The target is RelE, the cytotoxic translational repressor of a Rickettsia toxin-antitoxin system: MKEIILEKRIIKILDRYPENHQRKIKNKILALINNSVTNGSKLLVGYHDFYRCDIGEYRIIYCFNETTIYVILVGKGNDSEGYKLLKNIF

Our starting antibody Fv, with heavy (HC) and light (LC) chains each numbered sequentially: VH: QVQLVQSGAEVKKPGASVKVSCKASHYGFLFSAFHWVRQAPGQGLEWMGRIDNLKDEIKYAPRLQDRVTMTRDTSTSTVYMELSSLRSEDTAVYYCARGLGRAIDEWGQGTTVTVSS VL: DVVMTQSPLSLPVTLGQPASISCKSSQSVVFRNGKNRLNWFQQRPGQSPRRLIYEASNRASGVPDRFSGSGSGTDFTLKISRVEAEDVGVYYCMQNLQVPLTFGQGTRLEIK

Predicted starting complex, target first:
């Protein structure tokens, strides 16, 4: 099964959310191990090889290979700050 | 800043059990794994096991699996390690440590457990 | 179990001089993504361990650049380019490829 990579930056963002929301996000991320392109996953516009999936009000931007899932960003809705941060990562 | 705070020192008799707590005052409890590592006086480090909160998975070192139990309390961001059937050889400092998956990147202050008759 | 063997076990070093610590694993610690599951920790006297190096060569946040890690597969090295008084302590390698996670015996670094 694939390994999940969460950088400290992402963990800090998640910690600000209510515990029940954190649990929903955790379960969504865990599901990517079994099926990295789930129902509702979409290729992120403007970026090759990045996917978006949703859970409630949250969006998870991620990429993956045969061994690893990389959680790149977690945020609420279509946050222009999130896309700006994504450019700075790559 | 202290990010993993462990319970205080314990003195136990052989045959008893000890339960050590580790409170994570830091972010990411539901996404982190927590390891327990012990160090006997003057000795090196021995990995005892981990509880992986992201994967909901617990792994124990085979040498200890019959005596060790690891649990968590999400509401208090606390993990626990219980070691039963204590022997004098279990005298050690017990560390909790945190990381993602199998990584270890943050350590608690340690809890001294002394087993003596 | 993957056995981690460090050498030397005792390392007296003159202040300001380089130091080098070897770690050998009984099996490859390379994960299938090409990364070495090999870590270095420092334990100063009376303190908890602290992470120095992960994935064989990446320095952890806040670790001075005089510390470097190298190696691949089964043979790894931690180097300190110029030893300072605060570097006194015990250094451990650890593999995190296979359960149980295993540490080397430790290398005690002292100023002579």
């Amino acid at each position: 099964m694939k390994e999940i990579i969460l950088e400290k930056r992402i963990i800090k963002i998640l910690d600000r959310y209510p515990e029940n929301h954190q649990r929903k996000i955790k379960n969504k991320i865990l599901a990517l191990i079994n099926n990295s392109v789930t129902n509702g996953s979409k290729l992120l516009v403007g970026y090759h090889d990045f996917y978006r999936c949703d859970i409630g009000e949250y969006r998870i931007i991620y990429c993956f290979n045969e061994t690893t899932i990389y959680v790149i960003l977690v945020g609420k809705g279509n946050d222009s700050e999130g896309y700006k941060l994504l450019k700075n990562i790559f | 800043q202290v990010q993993l705070v462990q319970s205080g020192a314990e003195v136990k008799k052989p045959g008893a059990s000890v339960k050590v707590s580790c409170k994570a005052s830091h972010y990411g409890f539901l996404f982190s794994a927590f390891h327990w590592v012990r160090q006997a006086p003057g000795q090196g480090l021995e990995w005892m096991g981990r509880i992986d909160n992201l994967k909901d998975e617990i792994k124990y070192a085979p040498r200890l699996q019959d005596r060790v139990t690891m649990t968590r309390d999400t509401s208090t961001s606390t993990v626990y390690m219980e070691l039963s059937s204590l022997r004098s050889e279990d005298t050690a400092v017990y560390y909790c440590a945190r990381g993602l998956g199998r990584a270890i990147d943050e350590w608690g202050q340690g809890t001294t457990v002394t087993v003596s008759s | 179990d993957v056995v981690m063997t460090q050498s030397p076990l005792s390392l007296p070093v003159t202040l300001g001089q380089p130091a080098s610590i070897s770690c050998k694993s009984s099996q490859s610690v390379v994960f299938r993504n090409g990364k070495n599951r090999l870590n270095w920790f420092q334990q100063r006297p009376g303190q908890s361990p602290r992470r120095l190096i992960y994935e064989a060569s990446n320095r952890a946040s806040g670790v001075p650049d005089r510390f470097s890690g190298s190696g691949s597969g089964t043979d790894f090295t931690l180097k300190i380019s110029r030893v300072e008084a605060e570097d006194v302590g015990v250094y451990y390698c650890m593999q995190n490829l296979q359960v149980p996670l295993t540490f080397g015996q430790g290398t005690r670094l002292e100023i002579k």

Every structure here is a computer prediction, and every outcome is calculated from its binding interface rather than measured.

## HC Phe31Leu

We begin in CDR-H1, where HC Phe31 rests against the target's Leu6, Leu14, Gln22 and Lys26. Change it to leucine, and the variant ranks far lower than our reference, the starting design. The model cannot place the antibody with confidence. Leucine is still hydrophobic, but probably fills too little of this pocket.

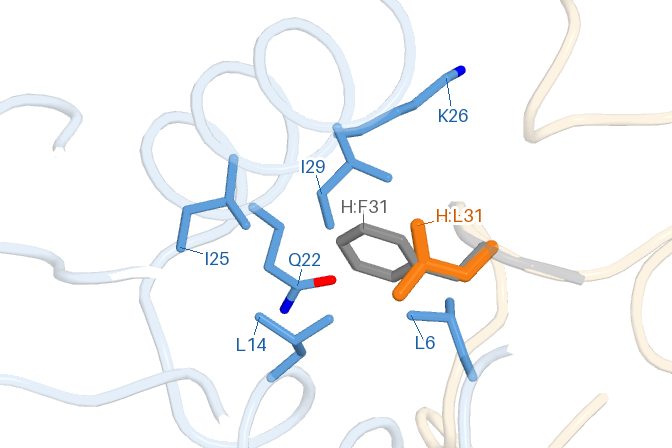
HC Phe31Leu, with the old side chain gray, the new one orange, and target residues including Leu6, Leu14 and Gln22 blue. Throughout, dashed lines are the polar contacts of just the one model drawn; some don't hold up in repeat predictions, and the text doesn't count them.

## HC Asp56Leu

In CDR-H2, HC Asp56 forms a salt bridge with target Lys26. Putting leucine there gives a large predicted loss and an uncertain binding orientation. Removing the lysine's charge partner is a plausible cause.

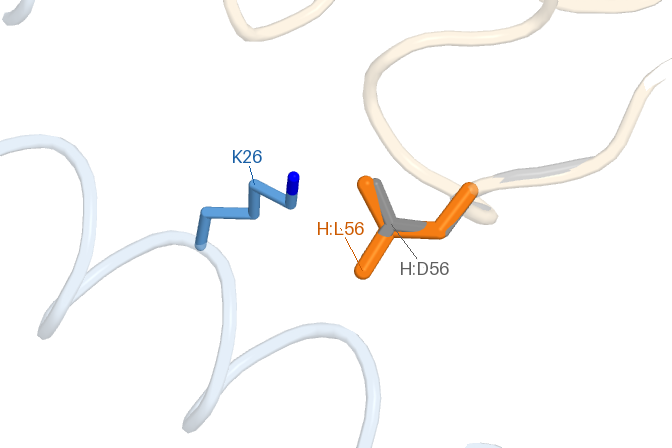
HC Asp56Leu, overlaid on the reference pose, beside target Lys26.

## HC Leu30Phe

Back in CDR-H1, HC Leu30 lies against target Gln22 and Arg23. What about phenylalanine? This variant is less likely to bind, by the model. We get no reliable arrangement to inspect, though a rigid ring may fit poorly against these long polar side chains.

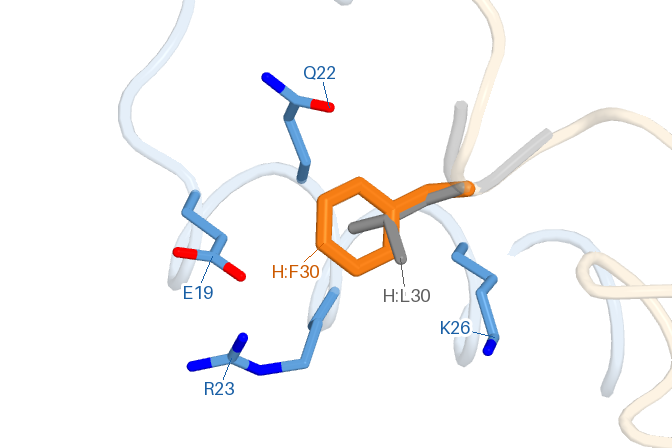
HC Leu30Phe near target Glu19, Gln22, Arg23 and Lys26.

## HC Tyr27Phe

In the same loop, HC Tyr27 touches Ile11, Lys12 and Asp15 on a target helix. Phenylalanine removes its hydroxyl, and the ranking hardly moves, so we keep tyrosine. The new residue's contact is a hydrogen bond from its backbone to target Asp15. The hydroxyl appears dispensable.

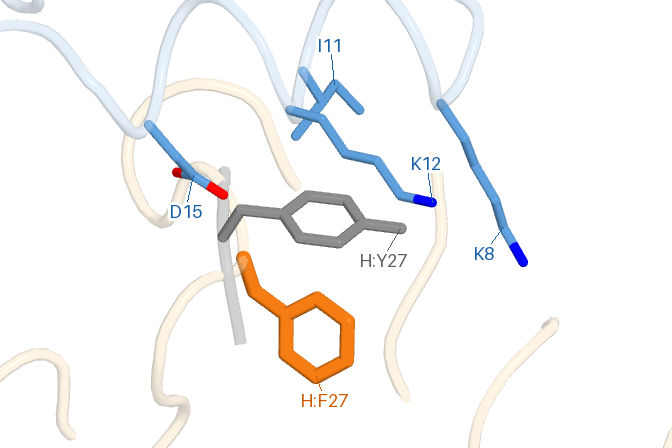
HC Tyr27Phe alongside target Lys8, Ile11, Lys12 and Asp15.

## HC Leu54Phe

Now take HC Leu54 in CDR-H2, which contacts target Ile4, and make it phenylalanine. The result is roughly a tie, and leucine stays. The ring reaches target Ile4, Leu6, Lys26, Ile29 and Leu30, so the contacts alone don't explain the lack of improvement.

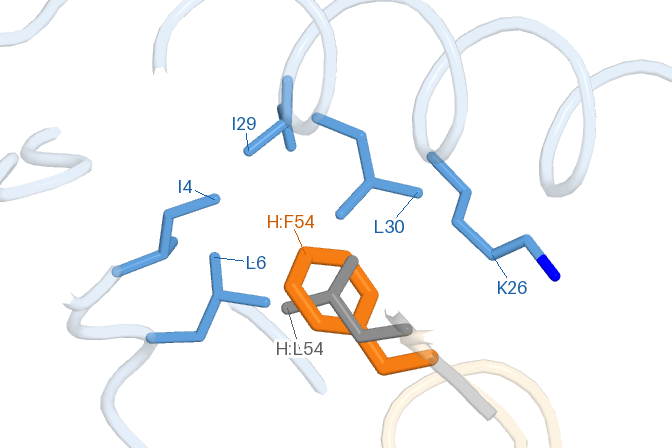
HC Leu54Phe among target Ile4, Leu6, Lys26, Ile29 and Leu30.

## HC Tyr27Arg

Suppose arginine takes HC Tyr27's place against target Ile11, Lys12 and Asp15. This ranks lower, with no dependable placement. Arginine could in principle pair with the aspartate, but it gives up the aromatic surface and brings positive charge near the lysine. Either might account for the drop.

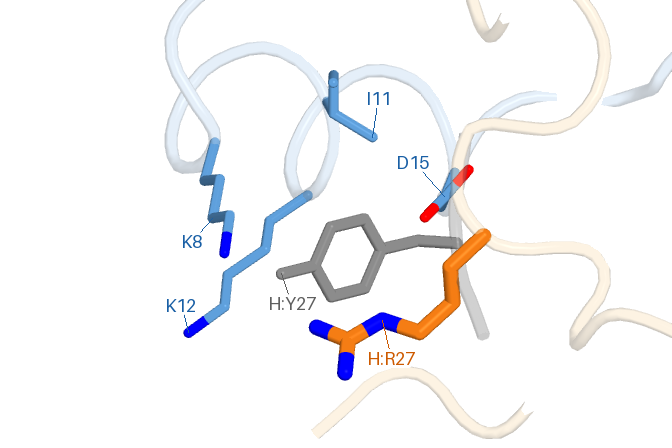
HC Tyr27Arg near target Lys8, Ile11, Lys12 and Asp15.

## HC Phe31Val

We return to HC Phe31, nestled among target Leu6, Leu14, Gln22 and Lys26, and substitute valine. The predicted loss is large, and the complex becomes uncertain. A short, branched side chain presumably cannot span the space the ring occupies.

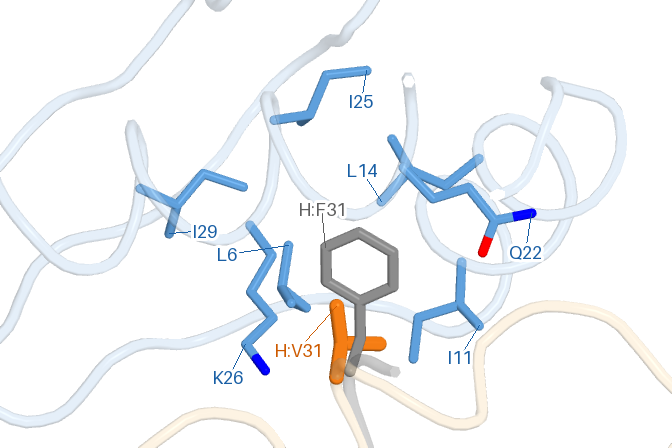
HC Phe31Val, overlaid on the reference pose, with target Leu6, Leu14, Gln22 and Lys26.

## HC Leu100Ile

Over in CDR-H3, HC Leu100 leans on target Leu6 and Ile11. Its isomer, isoleucine, ranks about level, leaving the reference unchanged. It keeps target Ile11 and trades Leu6 for Lys8, suggesting that this spot tolerates either branching pattern.

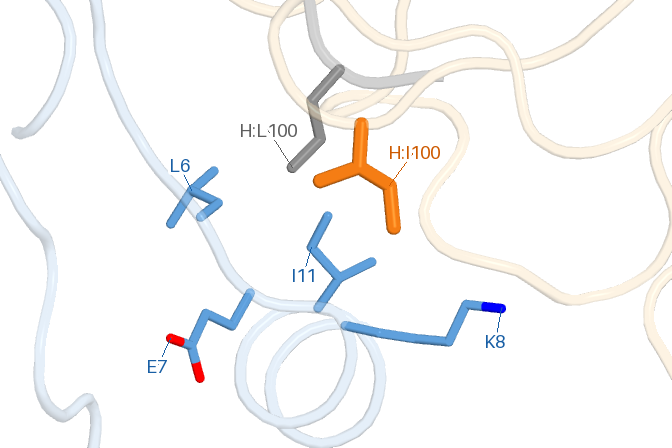
HC Leu100Ile beside target Leu6, Glu7, Lys8 and Ile11.

## HC Gly101Asn

Next door, HC Gly101 has no consistent contact with the target. Replacing it with asparagine brings a predicted gain, and this becomes our reference.

HC Asn101 sits against target Ile5 and hydrogen-bonds to the backbone of Leu6, while HC Phe31 picks up target Ile11. The likely benefit is an amide that reaches exposed target backbone, where glycine has no side chain to offer.

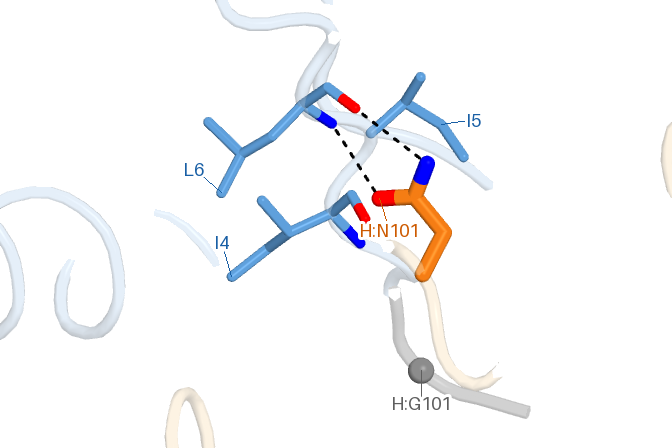
HC Gly101Asn with target Ile4, Ile5 and Leu6.

## HC Asp56Trp

On that background, tryptophan replaces HC Asp56, the starting design's salt-bridge partner for target Lys26. By the model, binding is far less likely, and no trustworthy pose emerges. Leucine and tryptophan both fare badly, which suggests a preference for something small and polar or acidic.

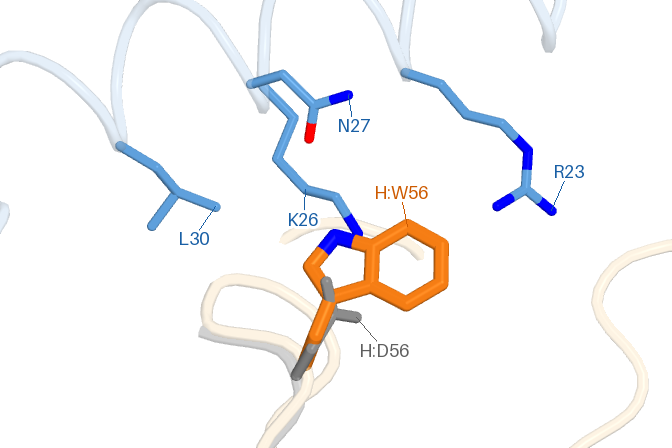
HC Asp56Trp near target Arg23, Lys26, Asn27 and Leu30.

## HC Phe31Trp

HC Phe31 now touches target Leu6, Ile11, Leu14, Gln22 and Lys26. What does tryptophan do here? It ranks higher, and we carry it forward alongside HC Asn101.

The indole retains those neighbors, extends to target Ile25 and Ile29, and hydrogen-bonds to Gln22. Elsewhere, HC Leu54 meets target Lys26, and the similarly charged HC Arg72 is no longer close to that lysine. Fuller packing plus a polar contact probably explains the gain.

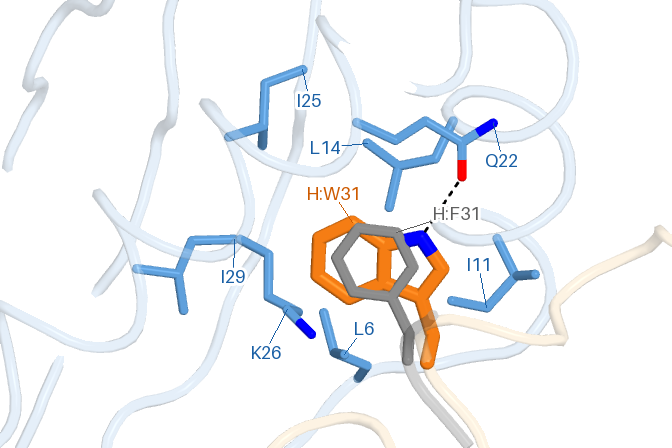
HC Phe31Trp amid target Leu6, Leu14, Gln22, Ile25 and Ile29.

## HC Lys55Tyr

In CDR-H2, HC Lys55 only grazes target Met1, Lys2, Leu30 and Ile33. With tyrosine we see a predicted gain, so this mutation joins the reference.

HC Tyr55 hydrogen-bonds to the backbone of target Ile4 and settles against Ile4, Leu30 and Ile33. A ring with a polar tip seems to suit this hydrophobic patch better than a flexible, charged chain. That apparently outweighs losing the HC Gly28 backbone bond to target Asp15 and the HC Leu30 contact with target Gln22.

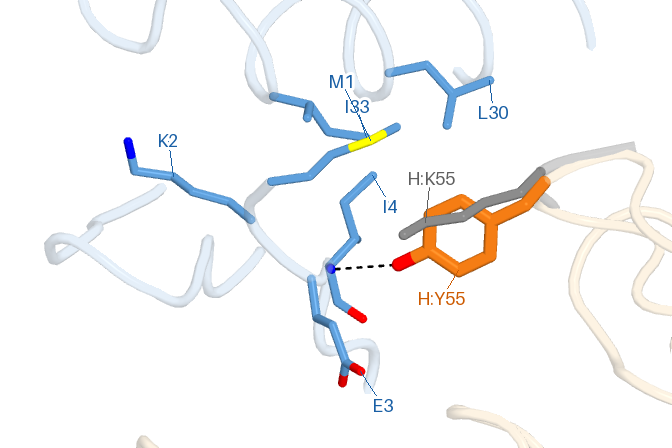
HC Lys55Tyr with target Met1, Ile4, Leu30 and Ile33.

## LC Arg32Lys

In CDR-L1, LC Arg32 touches target Thr67 and hydrogen-bonds to the backbone of Met1. Swapping in lysine makes little predicted difference, and we retain arginine. Lysine keeps only the threonine contact, and HC Leu54 loses touch with target Leu30. Neither lost interaction looks decisive.

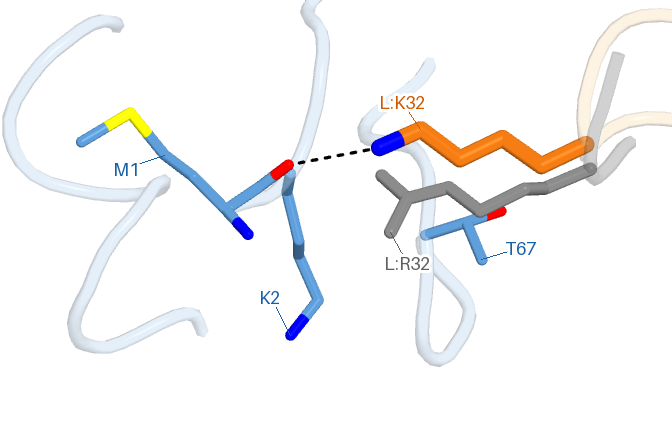
LC Arg32Lys beside target Met1, Lys2 and Thr67.

## HC Trp31Arg

Consider arginine in place of HC Trp31, which hydrogen-bonds to target Gln22 and fills the pocket lined by Leu6, Ile11, Leu14, Ile25, Lys26 and Ile29. The variant ranks far lower, and the model finds no convincing fit. Burying a positive charge among hydrophobic residues, beside a lysine, is probably costly.

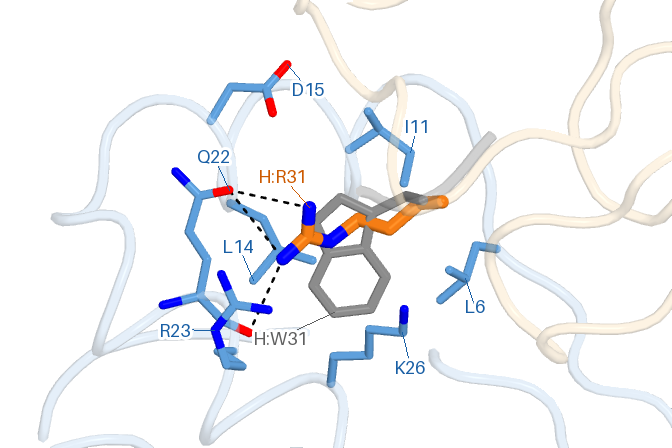
HC Trp31Arg near target Leu6, Ile11, Leu14, Gln22 and Lys26.

## HC Trp31His

And histidine for HC Trp31, with its pocket contacts and bond to target Gln22? We get a large predicted loss, so tryptophan stays.

Histidine preserves that hydrogen bond and touches target Leu6, Ile11 and Leu14, but no longer reaches Ile25, Lys26 or Ile29. Contacts also shift elsewhere, including the return of HC Gly28's bond to target Asp15. Hydrogen bonding, it seems, cannot make up for an underfilled pocket.

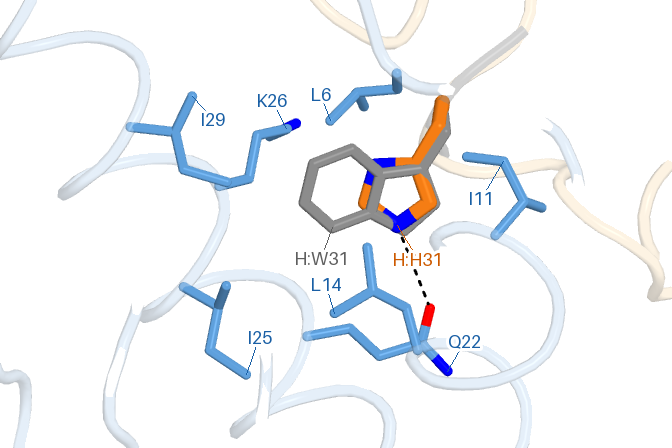
HC Trp31His among target Leu6, Leu14, Gln22, Ile25 and Ile29.

## What the predictions favor

The best design combines HC Gly101Asn, Phe31Trp and Lys55Tyr. It ranks far higher than the start and has a confidently predicted interface.

Here is its sequence: VH: QVQLVQSGAEVKKPGASVKVSCKASHYGFLWSAFHWVRQAPGQGLEWMGRIDNLYDEIKYAPRLQDRVTMTRDTSTSTVYMELSSLRSEDTAVYYCARGLNRAIDEWGQGTTVTVSS VL: DVVMTQSPLSLPVTLGQPASISCKSSQSVVFRNGKNRLNWFQQRPGQSPRRLIYEASNRASGVPDRFSGSGSGTDFTLKISRVEAEDVGVYYCMQNLQVPLTFGQGTRLEIK

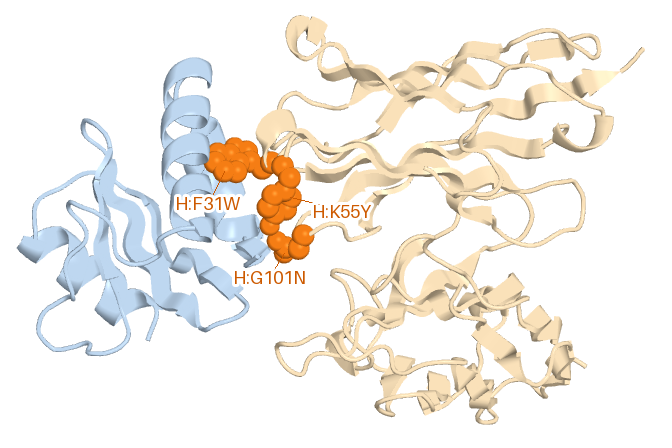
The final complex, with the target pale blue, the binder pale orange, and HC Phe31Trp, Lys55Tyr and Gly101Asn as orange spheres.

So what does RelE want from a binder? Above all, the predictions favor a large aromatic at HC 31, preferably tryptophan, in the pocket around target Leu6, Leu14 and Ile25. They also favor side chains that combine packing with a hydrogen bond to the target's N-terminal backbone: tyrosine at HC 55 and asparagine at HC 101.

Around these, they support an aromatic at HC 27, leucine at HC 30 and aspartate at HC 56, although that aspartate's original salt bridge is absent from the final contacts. HC Arg102 and LC Arg37 pair with target Glu3, and HC Asp105 with target Lys8, but no variant tests those binder residues.

Conservative swaps at HC 54, HC 100 and LC 32 change little. The choices to avoid, by the model, are smaller or positively charged residues at HC 31, hydrophobic ones at HC 56, arginine at HC 27 and phenylalanine at HC 30.